# Side-chain changes in a nanobody against a bacterial glutaredoxin

The site on this bacterial glutaredoxin poses a problem of mixed chemistry. Aromatic and aliphatic side chains lie beside charged groups and the backbone of a strand, so a binder must cover nonpolar surface while supplying partners for the polar atoms it buries. All structures and effects described here came from computation, and none was measured experimentally.

Target sequence: MLFMKGTPDMPRCGFSAQTVACLRDAGAEFGAMDILPDPRIRQTLSAHSGWPTIPQLFIDGQLVGGCDIVTELHESGQLRELVKAAA

Starting nanobody: QVQLVESGGGSVQAGGSLRLSCAASGYTSSIEAMAWFRQAPGKGDERVAVIDTRDGFANYADSVKGRFTISQDNAKNTVYLQMNSLKPEDTALYYCASEKEEAYRGVKRNWGQGTQVTVSS

Structure prediction before any mutation:
């Protein structure tokens, strides 16, 4: 599950767009939630995860990280392995 | 490396206000969020406020909601904590932290030295 600004086909910030690009290039199938239409989504998410920035990627209920983390995992080949194991 | 310097602490009467400042220098491009923590005698650390330095989204601990406001001035690499309606229970060492996300809920922090706030009844 990816919490992001906008949707995968219409991202509303560069960090969310980059994260989607990495996931797609890694061959991931993923659900997404746009946090912009309802500000309570980000408020609740940030309180739950303990982290204020967007995007936030969850795999198997665990926070993996945001744009920089997903990008680093993708560049090392680890993102592909994570999404394959979760599939 | 990130260096953080707090200022604005002191002694006030209950119901009073103080404004804390935290000036950041060094490798500030690594900062994703800034937070204020406090440590009261006999209690653990409490993260009272956090701000996403990229878009200004802020969250607060329930104990300070409505009384404290975190804000930033990116031109000065400075964050502030405006503390209103202060109570004796707010007496603590207040310190700021820079925050950068690490995978799987990790956070890399750089810490300031702290500034004492004392609220008298």
């Amino acid at each position: 599950m990816l919490f992001m600004k906008g949707t995968p086909d219409m991202p509303r910030c560069g960090f969310s767009a980059q994260t989607v690009a990495c996931l797609r290039d890694a061959g991931a199938e993923f659900g997404a939630m746009d946090i912009l239409p309802d500000p309570r989504i980000r408020q609740t998410l940030s309180a739950h995860s303990g982290w204020p920035t967007i995007p936030q990627l969850f795999i198997d209920g665990q926070l993996v990280g945001g744009c920089d983390i997903v990008t680093e995992l993708h560049e090392s080949g680890q993102l592909r392995e994570l999404v394959k194991a979760a599939a | 490396q990130v260096q953080l310097v707090e200022s604005g602490g002191g002694s006030v009467q209950a119901g009073g206000s103080l404004r804390l400042s935290c000036a950041a220098s060094g490798y500030t491009s690594s900062i994703e969020a800034m937070a204020w923590f406090r440590q009261a005698p006999g209690k653990g650390d409490e993260r009272v406020a956090v701000i996403d330095t990229r878009d200004g989204f802020a969250n607060y601990a329930d104990s300070v909601k409505g009384r404290f406001t975190i804000s930033q001035d990116n031109a000065k690499n400075t964050v502030y904590l405006q503390m209103n309606s202060l109570k004796p229970e707010d007496t603590a060492l207040y310190y700021c932290a820079s925050e950068k996300e690490e995978a799987y809920r990790g956070v890399k922090r750089n810490w300031g030295q702290g500034t004492q706030v004392t609220v008298s009844s």

Residues are numbered sequentially along each chain, without an antibody numbering scheme. All changes were in the nanobody, and each mutant was built on and compared with the working design, the best obtained up to that point.

## 1. R105G/V107I

R105G/V107I, in CDR3, was predicted to bind better than the starting nanobody. R105 had hydrogen-bonded to the backbone of target H48 and S49 and lain against S49 and L63, whereas glycine only grazed L63. I107 covered target W51 as valine had, and nanobody A33 now met that ring too. Closer nonpolar packing or relief from a bulky charge may have helped, but the changes were not separated. This mutant became the working design.

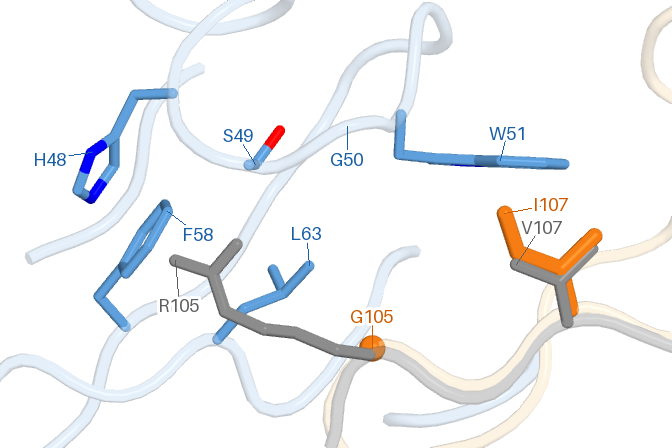
R105G/V107I near target H48, S49, W51 and L63, with old side chains in gray, new ones in orange and target residues in blue. Throughout, dashed lines are the polar contacts of just the one model drawn; the discussion ignores those that don't recur across predictions.

## 2. V50L/R54V/E101V

V50L/R54V/E101V scored far below the working design, and no reliable complex was obtained. In CDR2, V50 had rested on target P52 and R54 on F15. In CDR3, E101 had lain over target W51, G65 and I69 and hydrogen-bonded to the G66 backbone. Valine lacks both the reach and the polar tip of glutamate, although any of the changes could have been responsible.

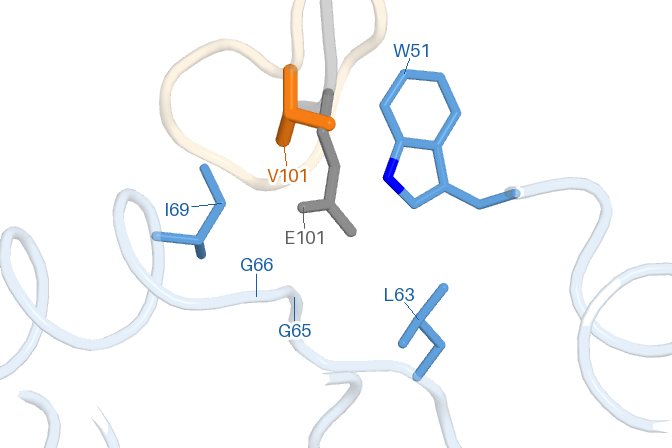
E101V, laid onto the earlier pose, near target W51, G65, G66 and I69.

## 3. E101L/E102L

E101L/E102L scored about level with the working design and was not retained. L101 kept target W51 and G65 and added L63, while giving up I69 and the bond to G66. Nonpolar contact plausibly compensated for the polar one. Position 102 stayed peripheral with either side chain.

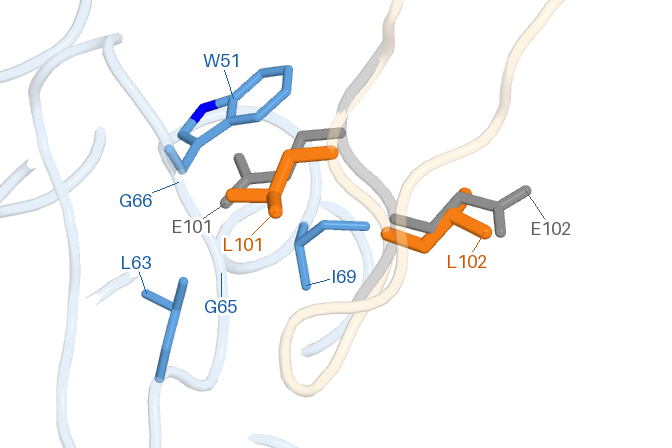
E101L/E102L near target W51, L63, G65, G66 and I69.

## 4. E102Q/I107D

E102Q/I107D gave a large predicted loss, with no dependable binding geometry. E102 had only brushed target I69, whereas I107 had covered W51. The likelier cause was therefore the aspartate, since a carboxylate is costly to bury against an aromatic ring.

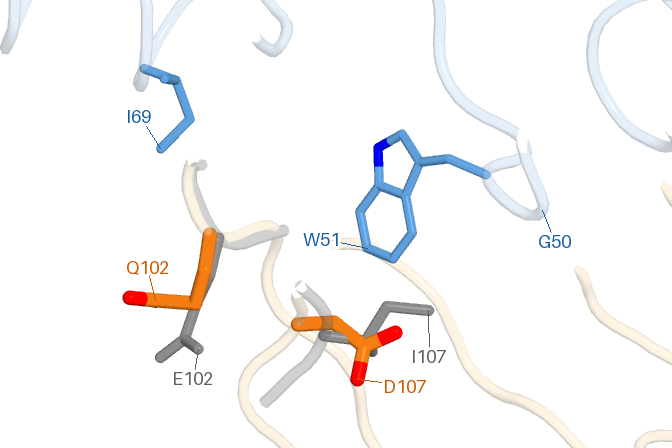
E102Q/I107D near target G50, W51 and I69.

## 5. K100S/Y104R

K100S/Y104R, in CDR3, was predicted to bind far worse. Serine could not maintain the salt bridge from K100 to target D68. R104 kept the backbone hydrogen bond with target V64 but lost the packing supplied by the tyrosine ring. New contacts from nanobody A33 to target P52 and from G105 to the L63 backbone apparently did not compensate.

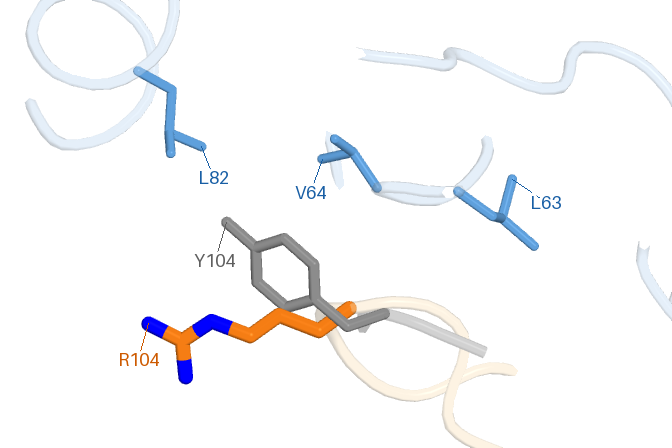
Y104R near target L63, V64 and L82.

## 6. V50L/D52N/Y104V

V50L/D52N/Y104V scored far below the working design and could not be placed reliably on the target. D52, in CDR2, had formed a salt bridge with target R42 and rested on T53. Asparagine has a similar shape but no charge. The side chains against target P52 and V64 changed as well, so the cause remained unresolved.

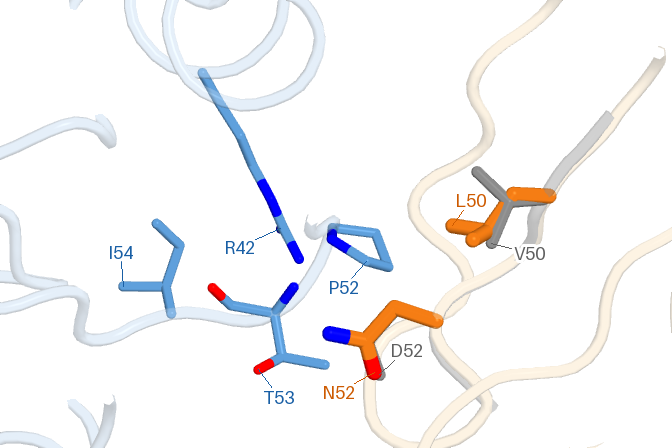
V50L/D52N, laid onto the earlier pose, near target R42, P52 and T53.

## 7. E32Q/R54Y/E101L

E32Q/R54Y/E101L gave a predicted gain. E32, in CDR1, had lain on target W51 with its negative charge close to that of D68. Glutamine kept the packing and hydrogen-bonded to D68, replacing a likely repulsion with an attraction.

Y54 stayed on target F15, and L101 covered W51, L63 and G65. G105 gained a backbone bond with target L63, while K100 lost its salt bridge to D68. Since E101L had appeared in a neutral mutant, E32Q was a plausible source of the gain, though it was not tested alone. All three changes entered the working design.

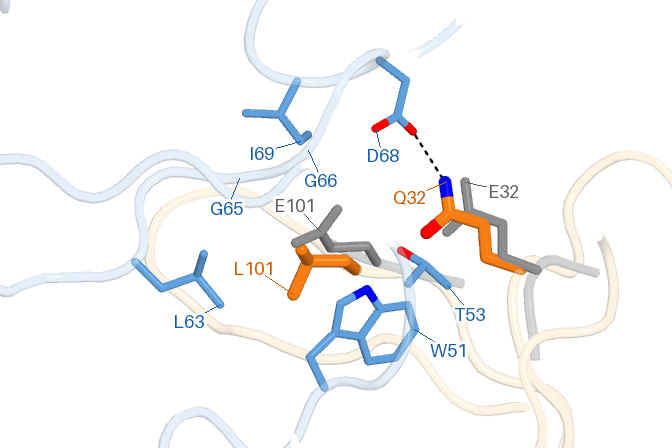
E32Q/E101L near target W51, L63, G65 and D68.

## 8. N59Q/L101F/Y104L

N59Q/L101F/Y104L was predicted to bind worse. In CDR2, Q59 traded the hydrogen bond to target S46 for packing there and bonds to Q43, while F101 met the same residues as leucine. L104 made no lasting contact, and the backbone bonds to target V64 and L63 both disappeared. Release of this strand may have outweighed the restored bridge from K100 to target D68 and a new contact from A103 to target I69.

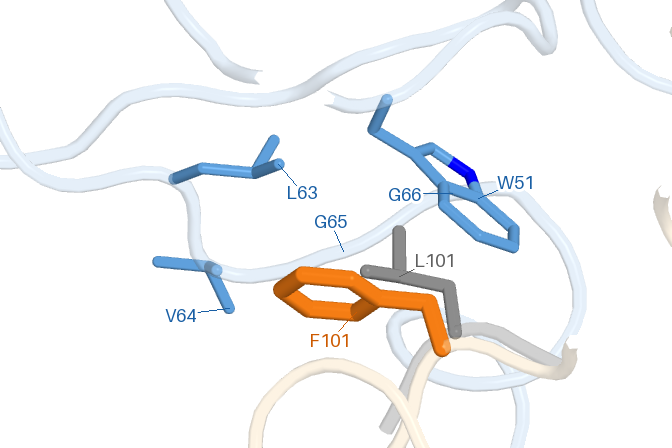
L101F near target W51, L63 and G65.

## 9. F57L/L101V

F57L/L101V brought a large predicted loss and no credible complex. The ring of F57, in CDR2, had spanned target R42, Q43, S46 and P52, while L101 had connected W51 with the strand. Both replacements were smaller and probably filled these spaces poorly, despite remaining hydrophobic.

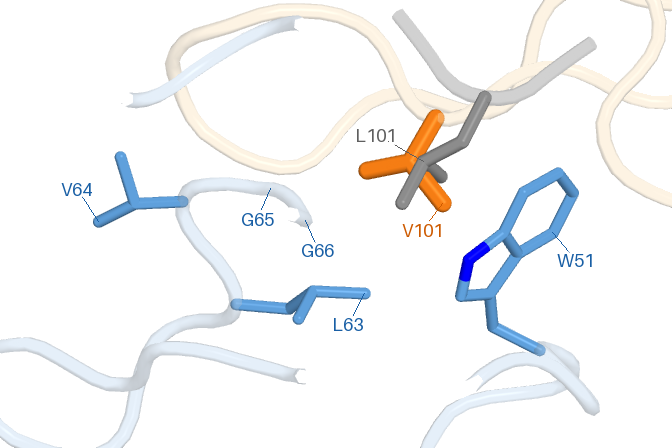
L101V near target W51, L63 and G65.

## 10. T53S/Y104W

T53S/Y104W left predicted binding essentially unchanged and was not adopted. Nanobody position 53, in CDR2, had no persistent target contact with either residue. W104 preserved the backbone bond and packing at target V64 and also reached Q62 and L82. A larger ring was thus accommodated without evident benefit.

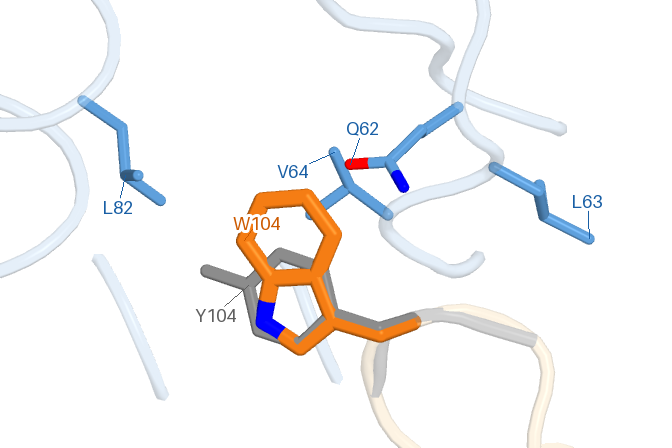
Y104W near target Q62, V64 and L82.

## 11. D52Q/E99L

D52Q/E99L scored far below the working design, and its placement was uncertain. Glutamine removed the charge that had paired with target R42, and leucine replaced a CDR3 glutamate that had lain against W51. Leucine would ordinarily suit an aromatic neighbor, which cast more suspicion on D52Q without clearing E99L.

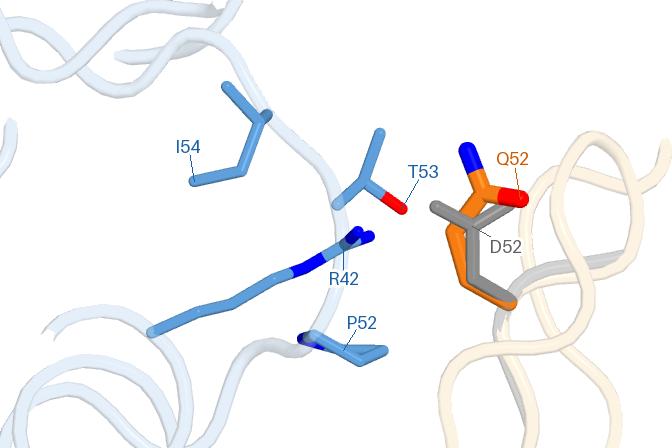
D52Q near target R42, P52 and T53.

## 12. D52E/Y104V

D52E/Y104V was predicted to bind far worse, with no trustworthy pose. Glutamate preserved the charge facing target R42 but lengthened the side chain, which may have misplaced the carboxylate. Valine also removed the ring that had covered target V64, so a strict length requirement at position 52 was not established.

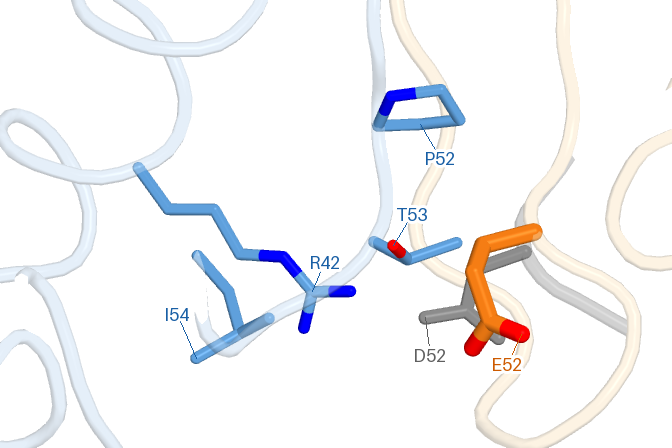
D52E near target R42, P52 and T53.

## 13. A103L/I107V

A103L/I107V scored about the same as the working design, which was kept. Alanine had only skimmed target V64 and I69, whereas L103 reached L73, and V107 remained on W51. Y104 gained contact with target Q62, and G105 lost its bond with L63. Either branched side chain appeared acceptable at 107, hinting that R105G had mattered more in mutant 1.

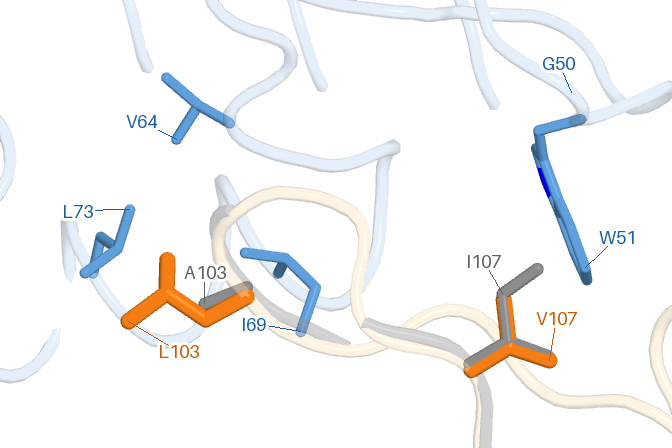
A103L/I107V near target W51, V64, I69 and L73.

## 14. Y54R/E102L

Y54R/E102L produced no appreciable predicted change and was set aside. Arginine lay against target F15 as tyrosine had, and position 102 remained at the margin of target V64 and I69. Tolerance of arginine at 54 further supported E32Q as the main contributor in mutant 7.

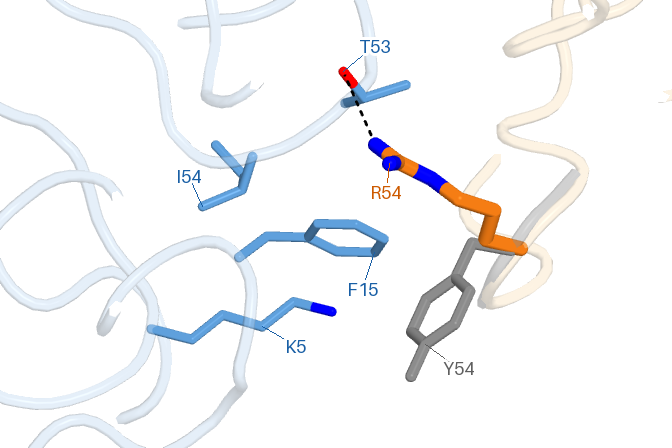
Y54R near target K5, F15, T53 and I54.

## 15. K100S/Y104V

K100S/Y104V gave a large predicted loss. K100 had only light contact with target W51 and D68 in this background, and serine still grazed W51. V104 lost its hold on target V64, and G105 its bond with L63, although L101 gained I69. Detachment from the strand was the visible defect, but K100S, shared with mutant 5, may also have contributed.

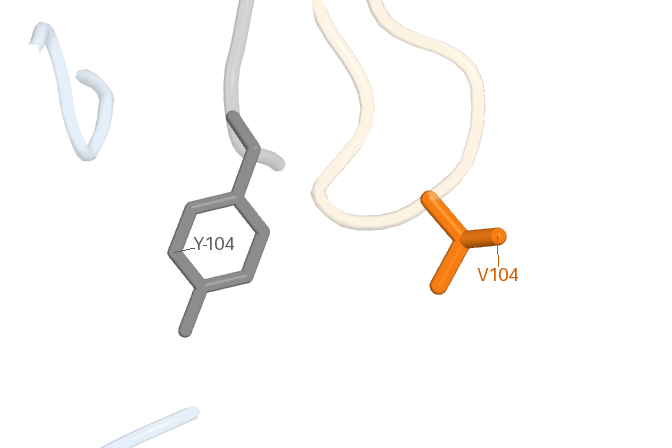
Y104V, with the earlier nanobody laid onto the new pose and no target residue close enough to be drawn.

## 16. L101R/A103M/Y104I

L101R/A103M/Y104I scored below the working design. R101 kept target W51 and L63 but lost G65, while M103 spread over I69, E72 and L73. I104, like leucine and valine before it, made no stable contact, and the backbone bonds to target V64 and L63 were lost. The added packing at 103 apparently could not replace them.

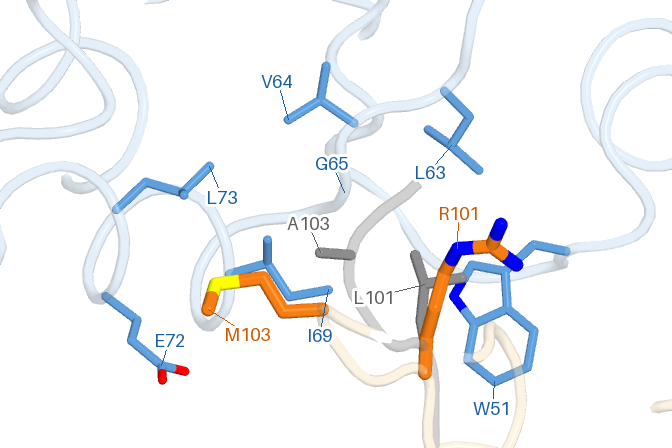
L101R/A103M near target W51, L63, I69, E72 and L73.

## 17. D52G/Y54W/L101K

D52G/Y54W/L101K was predicted to bind far worse. Glycine abolished the salt bridge from position 52 to target R42. W54 stayed on target F15, while K101 lost G65 and brought a charge beside W51 and L63. The bonds from N59 to target S46 and from G105 to L63 also vanished, suggesting that both CDR2 and CDR3 had loosened.

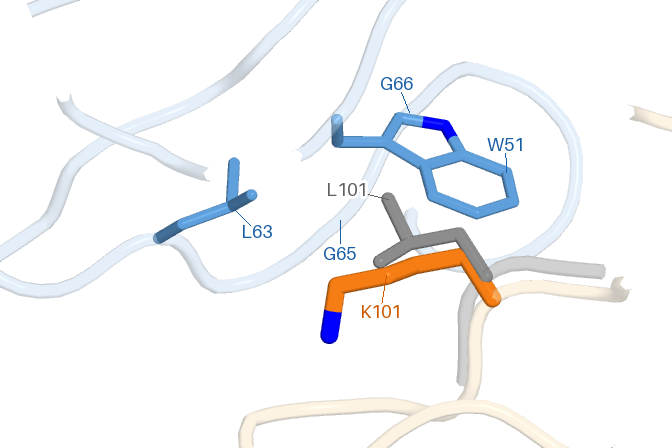
L101K near target W51, L63 and G65.

## 18. Q32H/D52Q/Y54F

Q32H/D52Q/Y54F scored far below the working design and yielded no convincing complex. Histidine replaced the glutamine bonded to target D68, and phenylalanine retained a ring at the position facing F15. Loss of the charge opposite target R42 was a likely cause, as every mutant lacking D52 had fared poorly, though always with other changes present.

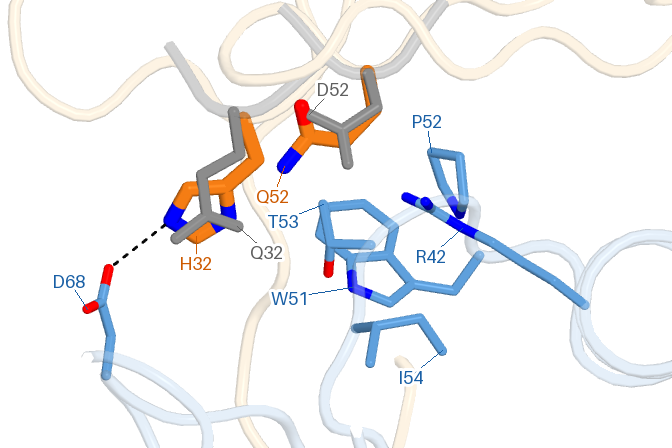
Q32H/D52Q near target R42, W51, T53 and D68.

## 19. L101T/A103L/Y104F

L101T/A103L/Y104F resulted in a large predicted loss. F104 kept the backbone bond and packing at target V64 and added L82, while L103 met I69 and L73. T101, however, contacted only target W51, giving up L63 and G65. Together with the valine mutants, this suggested that a short, β-branched side chain at 101 could not span the site, although an effect of removing the tyrosine hydroxyl was not excluded.

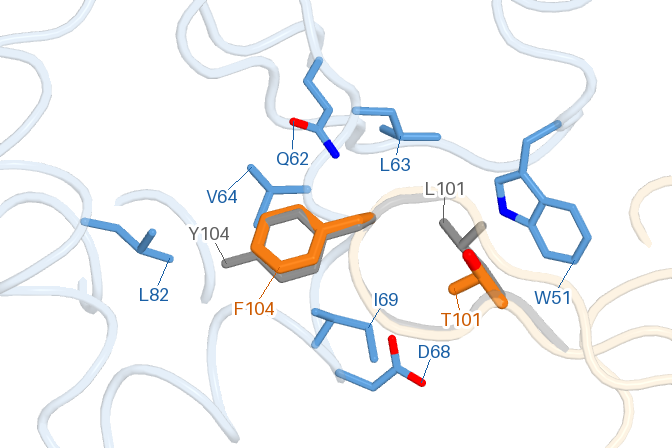
L101T/Y104F near target W51, L63, V64 and L82.

## The best design and what the target favors

Mutant 7, carrying E32Q/R54Y/E101L/R105G/V107I relative to the start, was the best design overall. It was predicted to bind better than the starting nanobody, and its interface was modelled with confidence.

Final sequence: QVQLVESGGGSVQAGGSLRLSCAASGYTSSIQAMAWFRQAPGKGDERVAVIDTYDGFANYADSVKGRFTISQDNAKNTVYLQMNSLKPEDTALYYCASEKLEAYGGIKRNWGQGTQVTVSS

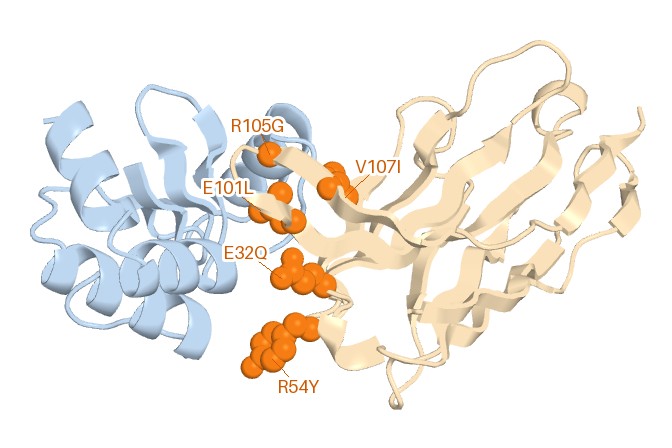
The final complex, with the target in pale blue, the nanobody in pale orange and side chains that differ from the start as orange spheres.

The predictions favored surrounding target W51 with nanobody Q32, A33, E99, L101 and I107. Position 32 was best served by a neutral hydrogen-bond donor toward target D68, and 107 by isoleucine or valine. Position 101 appeared to need enough length to reach the strand at target G65, as leucine and glutamate had. At 104, tyrosine or tryptophan covered target V64 and maintained backbone pairing, with glycine favored beside it at 105.

Around target R42, the predictions favored keeping D52 and the broad ring of F57. D55, bridging target K5 and R42, and framework R47, bonded to the G50 backbone, were never varied. Positions 53, 54, 102 and 103 tolerated some substitution, but extra contacts at the margin brought no predicted gain.

Because changes always came in combination, the cautions remain inferences. The predictions argued against a negative charge beside target D68, any replacement of D52, a short β-branched or positively charged residue at 101, a nonaromatic residue at 104 and aspartate at 107. V50L and K100S likewise appeared only in mutants with large predicted losses.